# Substitutions in a minibinder against a DUF6575 domain-containing protein

The target is a DUF6575 domain-containing protein from a Chloroflexota bacterium, or possibly one domain of it. Its site spans strands, loops and helices, mixing hydrophobic side chains with aspartates and exposed backbone.

Target sequence: MLPTVHGLHLPDLPIKNRRLIADLIYFDGALLSYYRDNGRSHYLYYWCDADESYNRWLVVQVGDHTLRRFLARQITLRQLLLRTERTDAYLLDVGSDGQPARILRVELADLPDDYLPADETWYDASLSVFYDHLAARELMSMMQDSLQEAQSKLKLIEQIVSRAPEALQPAYVVS

Starting 69-residue minibinder: MTEEEKLSRLLQRILRLSFRGPGSDREIRELFDVVERRIESLARRGRSSESIDYWRSHYDELRRRFRRR

Structure prediction before any mutation:
């Protein structure tokens, strides 16, 4: 059972001094945002539920390798969200005023299935906006590897760079 | 609050529901009808052609994505 019964306690946000790197799914607003903290950990904010009073975000910490596989279309969005660095995650409720109303620590195994996309949703560069081009290059950095692997990485980098100028909307801080 | 904010949330809801596979297709179709009517209402209320074009382009993109599923 999802812990949606409310104490009005607002614990600390899970990420301090976060820096927005990209909106990996953006459509007149962010649906999936990628942040780094000062310690260079990778965090994803996924808009998993909403009602009239709140927008609910699933916040997970992911590994660098897992994120790169998603961007390379080697794993689905569902796999990205479930293959976290930790077994726990946070549900962040943001009120209609844009302020955090509630944050809950949850186990990923306890999430309702409809909070997660079906295992059919892949990265789509046409929906993504990178705000930090250096971070984009770091994610797609070349390893000492075969020509075939290098060619695949170059193709993906071309896709990301070609989409970066489409950031017509300013980045928003998710609170 | 604003009509534009309501419209934005409807468009984003369509996209999020589309991630769940075809089980939400009836709700998605109903939301497309609501969005279309709201865009027409904004046009009638005199919003700029640039604003209306922005909303129609988002609507059309979601429509294309939904039909490709």
């Amino acid at each position: 059972m999802l812990p949606t019964v409310h104490g009005l306690h607002l614990p600390d946000l899970p990420i301090k001094n976060r820096r927005l790197i990209a909106d990996l799914i953006y459509f007149d607003g962010a649906l999936l945002s990628y942040y780094r903290d000062n310690g260079r950990s990778h965090y994803l904010y996924y808009w998993c539920d909403a009602d009239e009073s709140y927008n609910r975000w699933l916040v997970v910490q992911v590994g660098d390798h897992t994120l790169r596989r998603f961007l390379a279309r080697q794993i689905t969005l569902r796999q990205l969200l479930l293959r976290t660095e930790r077994t726990d995650a946070y549900l962040l409720d943001v009120g209609s005023d844009g302020q955090p109303a509630r944050i809950l620590r949850v186990e990923l195994a306890d999430l309702p299935d409809d909070y997660l996309p079906a295992d059919e949703t892949w990265y789509d560069a046409s929906l993504s906006v990178f705000y930090d081009h250096l971070a984009a290059r770091e994610l797609m950095s070349m390893m000492q590897d075969s020509l075939q692997e290098a060619q695949s990485k170059l193709k993906l980098i071309e896709q990301i760079v070609s989409r970066a100028p489409e950031a017509l909307q300013p980045a928003y801080v998710v609170s | 609050m604003t009509e534009e904010e309501k419209l934005s949330r409807l468009l984003q809801r369509i996209l999020r529901l589309s991630f769940r596979g075809p089980g939400s297709d009836r709700e998605i179709r109903e939301l497309f009808d609501v969005v279309e009517r709201r865009i027409e209402s904004l046009a009638r209320r005199g919003r700029s052609s640039e604003s209306i074009d922005y909303w129609r382009s988002h609507y059309d993109e979601l429509r294309r994505r939904f039909r490709r599923r």

Initially, the binder's first helix lays Gln12, Leu15 and Arg16 across target Phe27, Leu31 and Trp47, while binder Phe19 sits among target Ile25, Tyr46, Pro117 and Thr121. The third helix meets target Phe27 and Asp28 and reaches target Asp124.

All structures and binding outcomes here are computed, not measured. Each trial modifies the working design, meaning the best design so far.

## Trial 1: p.Gln12Met/p.Arg68Glu

With p.Gln12Met/p.Arg68Glu, the binder is predicted to bind more tightly. Binder Gln12 packs against target Trp47 and hydrogen-bonds to the backbone of target Phe27 and Asp28. Methionine gives up those bonds but lies against target Gly29, Leu31 and Trp47, a largely nonpolar patch that plausibly suits its flexible, hydrophobic chain. Binder Arg9 gains a hydrogen bond to the backbone of target Asp51, and binder Phe19 trades target Tyr46 for Leu77.

Binder position 68 makes no lasting contact either way, so methionine is the likelier contributor, though its effect is not isolated. Both substitutions carry forward.

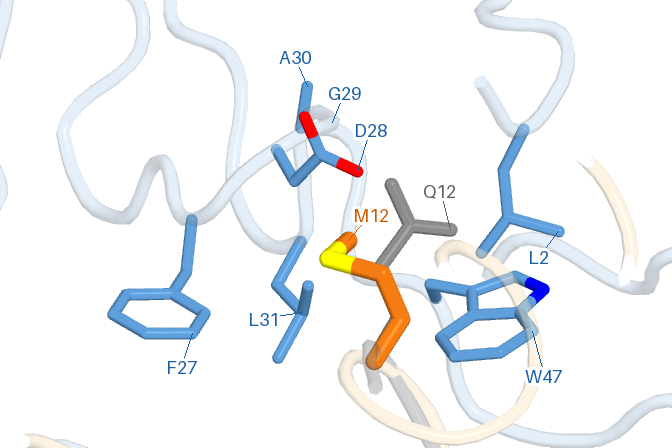
Binder p.Gln12Met, with the old side chain gray, the new one orange, and target residues including Gly29, Leu31 and Trp47 blue. These views use one predicted model apiece and draw its polar contacts as dashes; the text follows the consensus of the predictions, so the two can differ.

## Trial 2: p.Leu62Lys/p.Arg65Ile

For predicted binding, p.Leu62Lys/p.Arg65Ile is strongly detrimental. In the binder's third helix, Leu62 rests on target Phe27, while Arg65 forms a salt bridge with target Asp124, hydrogen-bonds to target Ser126 and touches target Leu127. The variant cannot be placed reliably, so its contacts are unknown. Putting a charge into nonpolar packing and removing a charge pair could each be costly. The working design stands.

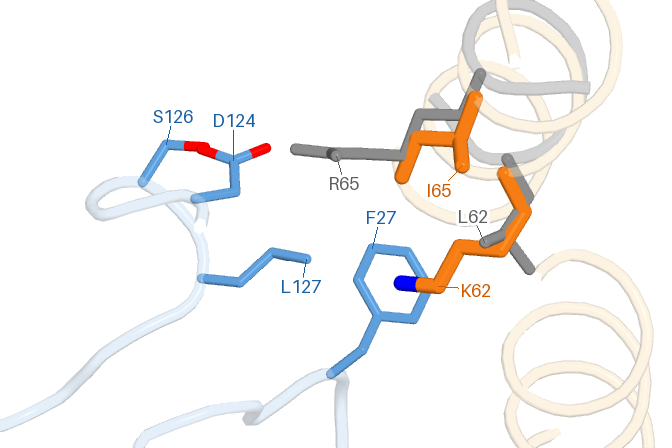
Binder p.Leu62Lys/p.Arg65Ile, overlaid on the earlier pose beside target Phe27, Asp124, Ser126 and Leu127.

## Trial 3: p.Met12Leu/p.Arg13Ile/p.Leu62Phe/p.Arg65His

With p.Met12Leu/p.Arg13Ile/p.Leu62Phe/p.Arg65His in place, modelled binding is far weaker than for the working design. No dependable arrangement of the complex emerges. Binder Arg13 only grazes target Trp47, but the other replaced residues are well engaged. Histidine, shorter than arginine and mostly neutral, probably cannot keep the salt bridge to target Asp124, while leucine and phenylalanine reshape the surfaces facing target Trp47 and Phe27. These effects cannot be separated, and the set is discarded.

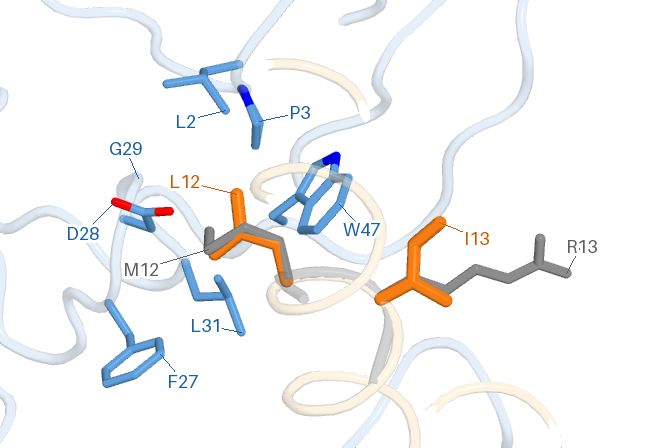
Binder p.Met12Leu/p.Arg13Ile near target Gly29, Leu31 and Trp47.

## Trial 4: p.Arg13Lys

The substitution p.Arg13Lys yields a stronger predicted binder. Both side chains are positive, and both merely brush target Trp47 from the first helix. Elsewhere, binder Trp55 comes to rest against target Asp28. A small shift in seating may be involved, but the local contacts do not explain the gain. Lys13 joins the working design.

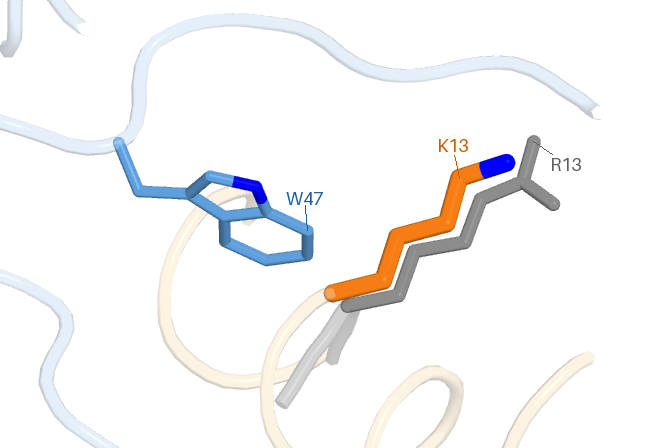
Binder p.Arg13Lys beside target Trp47.

## Trial 5: p.Met12Ile/p.Glu61Lys

After p.Met12Ile/p.Glu61Lys, the binder is expected to bind far worse. In the working design, Met12 fits against target Gly29, Ala30, Leu31 and Trp47, and binder Glu61 lies against target Phe27. The variant's position on the target is uncertain. Isoleucine branches near the backbone and may fit poorly where methionine bends, although the charge reversal could also be responsible. Neither is kept.

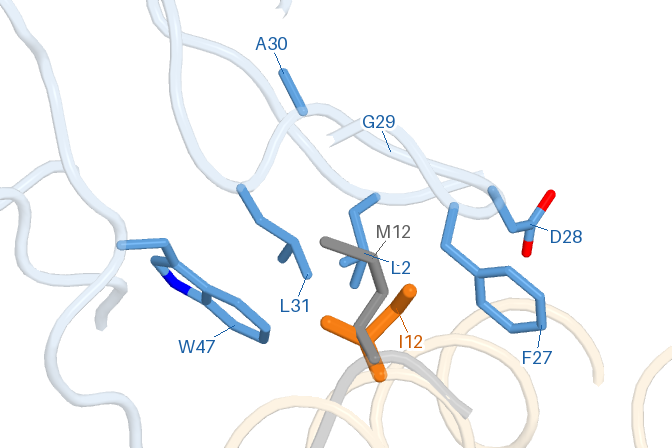
Binder p.Met12Ile among target Gly29, Ala30, Leu31 and Trp47.

## Trial 6: p.Ser51Thr/p.Tyr54His

With p.Ser51Thr/p.Tyr54His, the binder is predicted to hold the target more tightly. Binder Tyr54 touches and hydrogen-bonds to target Asp28, whereas the smaller histidine makes no persistent contact, nor does either residue at binder position 51.

Target Asp28 changes partners: it also loses binder Ser8 and Trp55, but gains a hydrogen bond from binder His58 and packing from binder His58 and Met12. This rearrangement may account for the improvement. Both substitutions are retained.

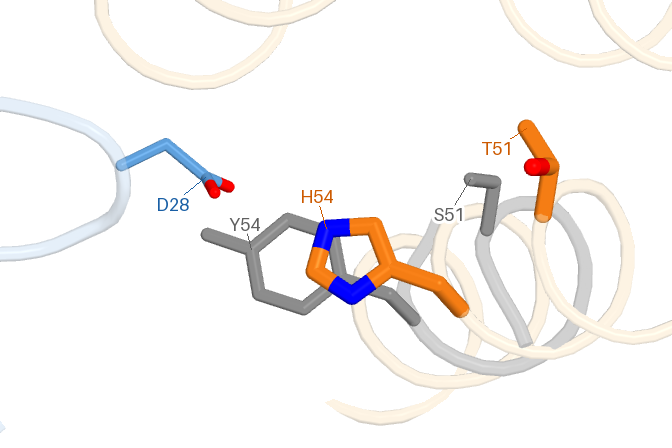
Binder p.Ser51Thr/p.Tyr54His with target Asp28.

## Trial 7: p.Ser8Asn/p.His58Gln

As far as computed binding goes, p.Ser8Asn/p.His58Gln is highly detrimental. Binder Ser8 skims target Leu2 and Asp28, whereas asparagine presses against that aspartate and bonds to its backbone. Binder Gln58 preserves histidine's contacts with target Phe27 and Asp28. Binder Glu5 and Met12 lose touch with target Leu2 and Asp28, respectively, but such modest changes hardly explain so large a decline. The pair is dropped.

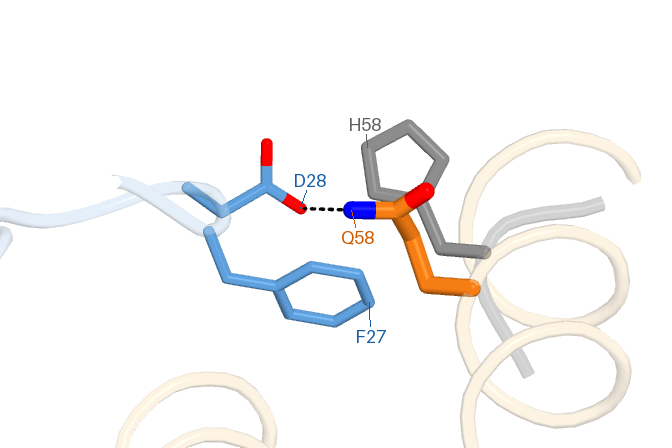
Binder p.His58Gln beside target Phe27 and Asp28.

## Trial 8: p.Arg16His/p.Val34Glu

With p.Arg16His/p.Val34Glu in place, predicted binding is much weaker than for the working design. Binder Arg16 stretches along target Leu31, Trp47, Cys48 and Asp49. Histidine gains hydrogen bonds to target Tyr46 and the Trp47 backbone, but no longer reaches Leu31 or Asp49. Arginine's length and charge may suit this acidic site better. Alternatively, Glu34 may disturb the binder's second helix, although neither it nor valine engages the target. Neither substitution carries forward.

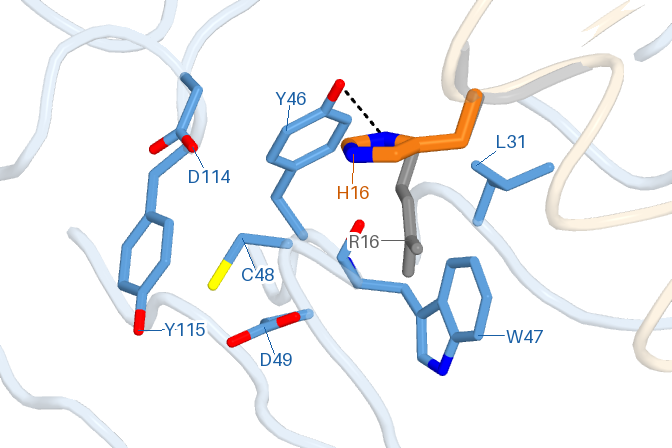
Binder p.Arg16His near target Leu31, Tyr46, Trp47, Cys48 and Asp49.

## Trial 9: p.Ser48Pro

The substitution p.Ser48Pro leaves a binder predicted to be about equally good. Neither residue has a lasting target contact from this binder loop, which apparently tolerates proline's restricted backbone. The working design keeps serine.

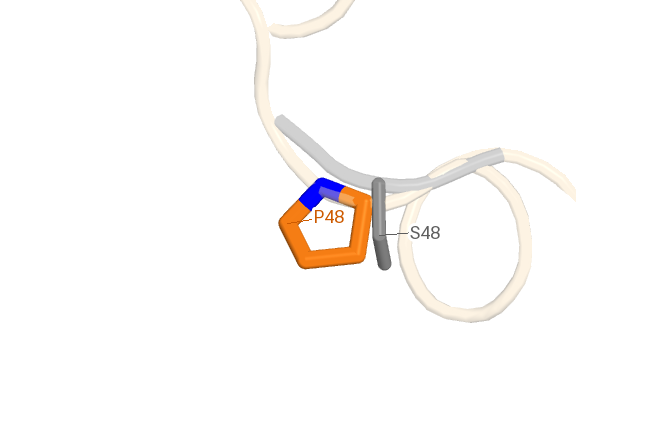
Binder p.Ser48Pro, with the old binder overlaid on the new pose and no target residue close enough to draw.

## Trial 10: p.Met12Arg/p.Leu15Tyr/p.Phe19Ser/p.Glu61Ser

As for p.Met12Arg/p.Leu15Tyr/p.Phe19Ser/p.Glu61Ser, the binder ends up with far worse modelled binding. Binder Phe19 nestles among target Ile25, Leu31, Leu77, Pro117 and Thr121 and shares a backbone hydrogen bond with target Ala118. Serine scarcely reaches this pocket.

Binder Arg12 bonds to the backbone of target Ala30 but brings charge to methionine's nonpolar patch. Binder Tyr15 exchanges leucine's contact with target Phe27 for Ile25 and Leu127, while binder Ser61 still touches target Phe27. The emptied pocket is a plausible cause among several, and all four substitutions are rejected.

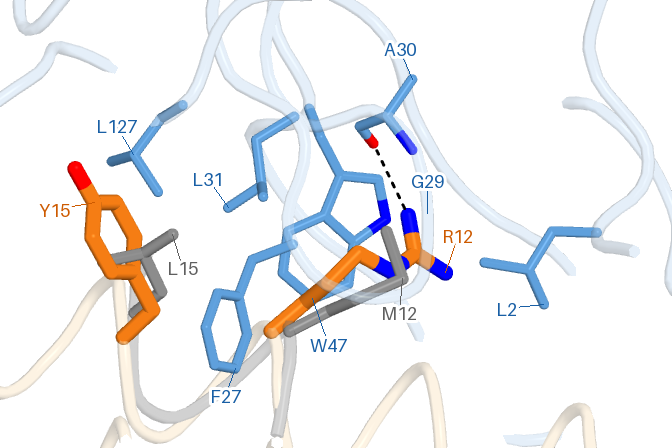
Binder p.Met12Arg/p.Leu15Tyr near target Phe27, Ala30, Leu31, Trp47 and Leu127.

## Trial 11: p.Ser24Ala/p.Trp55Phe/p.His58Asn/p.Arg67Ala

With p.Ser24Ala/p.Trp55Phe/p.His58Asn/p.Arg67Ala, the binder is expected to bind more tightly. Binder Asn58 keeps histidine's contact with target Phe27 and its hydrogen bond to target Asp28, but no longer packs against the aspartate. Binder Ser8 and His54 now bond to that aspartate too, suggesting that the smaller asparagine leaves room for other donors.

Binder Phe55, like the tryptophan, only grazes target Asp28, and binder positions 24 and 67 remain unengaged. All four substitutions carry forward, with none individually credited.

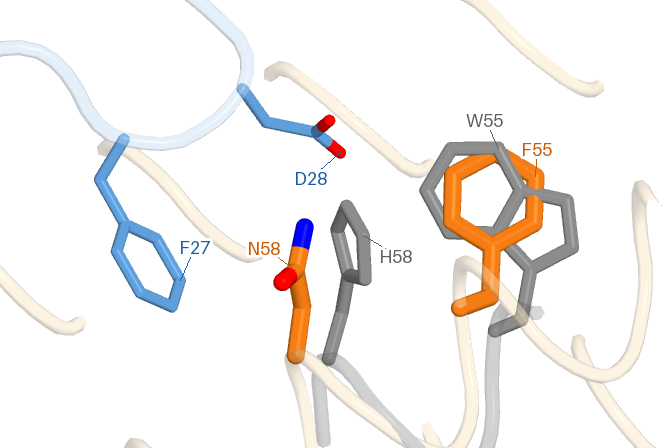
Binder p.Trp55Phe/p.His58Asn beside target Phe27 and Asp28.

## Trial 12: p.Lys13Phe

For predicted binding, p.Lys13Phe is detrimental. Binder Lys13 by now lies against target Trp47, whereas phenylalanine makes only glancing contact. A flexible chain may follow the tryptophan's surface better than a rigid ring does. A new bond from binder Arg16 to the backbone of target Trp47 seems not to compensate, and lysine stays.

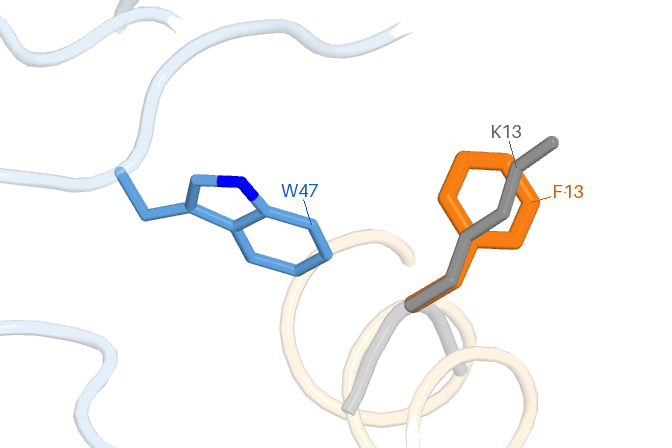
Binder p.Lys13Phe beside target Trp47.

## Trial 13: p.Ser8Leu

With p.Ser8Leu in place, computed binding is far weaker than for the working design. Both residues touch target Asp28 from the first helix, but only serine hydrogen-bonds to it. Leucine probably shields the carboxylate from water without offering a polar partner. Bulk may also matter, which would fit the asparagine variant in trial 7. Serine is retained.

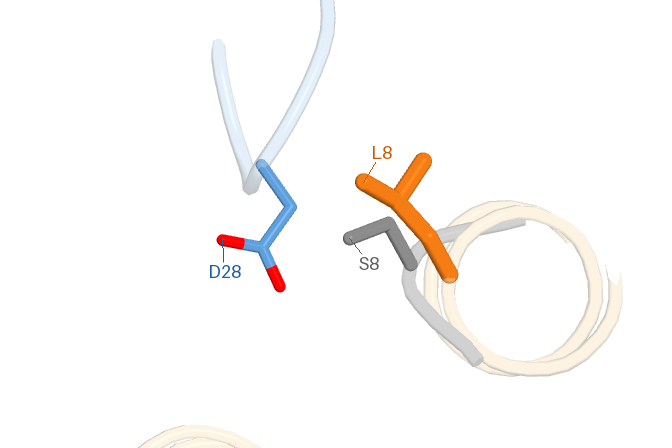
Binder p.Ser8Leu beside target Asp28.

## Trial 14: p.Leu11Asn/p.Met12Phe

The pair p.Leu11Asn/p.Met12Phe leaves a much weaker predicted binder. Binder Leu11 lightly touches target Phe27 and Asp28, and binder Met12 fits against target Asp28, Gly29, Leu31 and Trp47. The variant has no trustworthy placement for comparison. Phenylalanine may crowd the target loop, or asparagine, a poor helix former, may weaken the binder's first helix. The working design is unchanged.

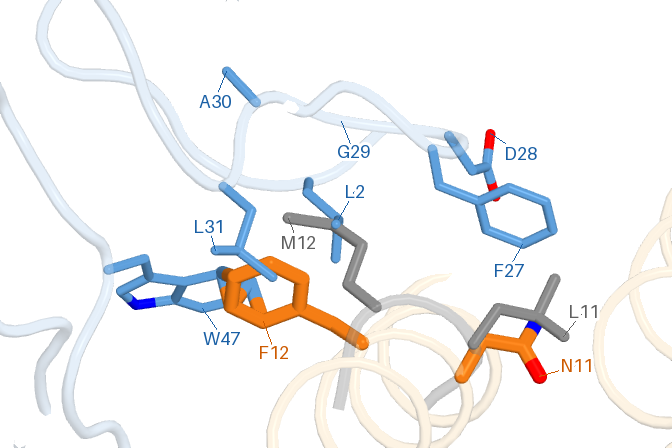
Binder p.Leu11Asn/p.Met12Phe near target Phe27, Asp28, Gly29, Leu31 and Trp47.

## Trial 15: p.Phe19Gln

After p.Phe19Gln, the binder is predicted to bind far worse. Binder Phe19 fills the pocket now lined by target Ile25, Tyr46, Leu77, Pro117 and Thr121. Glutamine just brushes target Ile25, Ala118 and Thr121, and the backbone hydrogen bond to Ala118 disappears. Because this substitution stands alone, it supports the inference that the pocket needs a large nonpolar group, which may also position the backbone for bonding. Phenylalanine stays.

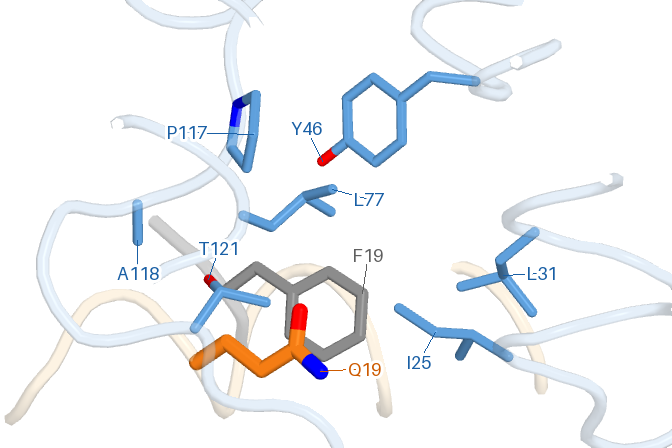
Binder p.Phe19Gln among target Ile25, Tyr46, Leu77, Pro117, Ala118 and Thr121.

## The final design

The best design comes from trial 11 and includes the substitutions from trials 1, 4 and 6. Its interface is modelled with confidence, and its predicted binding is far better than that of the starting design.

Final sequence: MTEEEKLSRLLMKILRLSFRGPGADREIRELFDVVERRIESLARRGRSSETIDHFRSNYDELRRRFAER

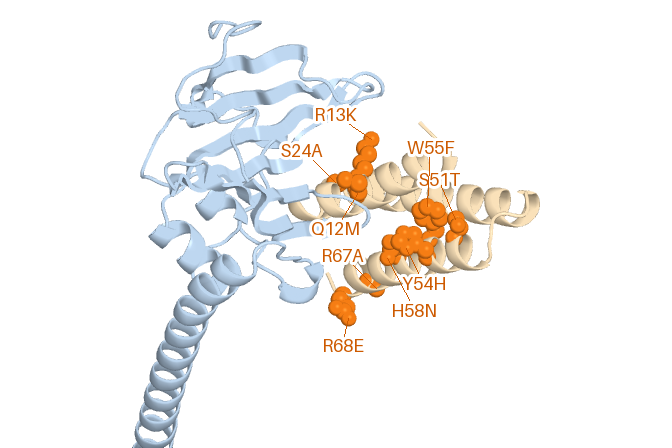
The final complex, with the target pale blue, the binder pale orange and side chains that differ from the start as orange spheres.

## What this target wants from a binder

On the binder's first helix, the predictions favor a nonpolar ridge: flexible Met12 against target Gly29, Leu31 and Trp47, Leu15 against target Phe27 and Leu31, and aromatic Phe19 in the pocket by target Ile25 and Pro117. Long, positive binder residues flank it, with Lys13 and Arg16 on target Trp47 and Arg20 at target Asp114.

Around target Asp28, they favor compact hydrogen-bond donors, here binder Ser8, His54 and Asn58. The favored designs also keep binder Glu61 and Leu62 against target Phe27 and binder Arg65 paired with target Asp124, although these positions are tested only in combinations.

The clearest things to avoid in the binder are leucine at position 8, glutamine at 19 and, less severely, phenylalanine at 13. Branched, aromatic or charged replacements for Met12 and the loss of Arg16 or Arg65 also look unfavorable, though each is seen only alongside other substitutions. Added hydrogen bonds alone do not ensure stronger predicted binding, especially when packing is lost.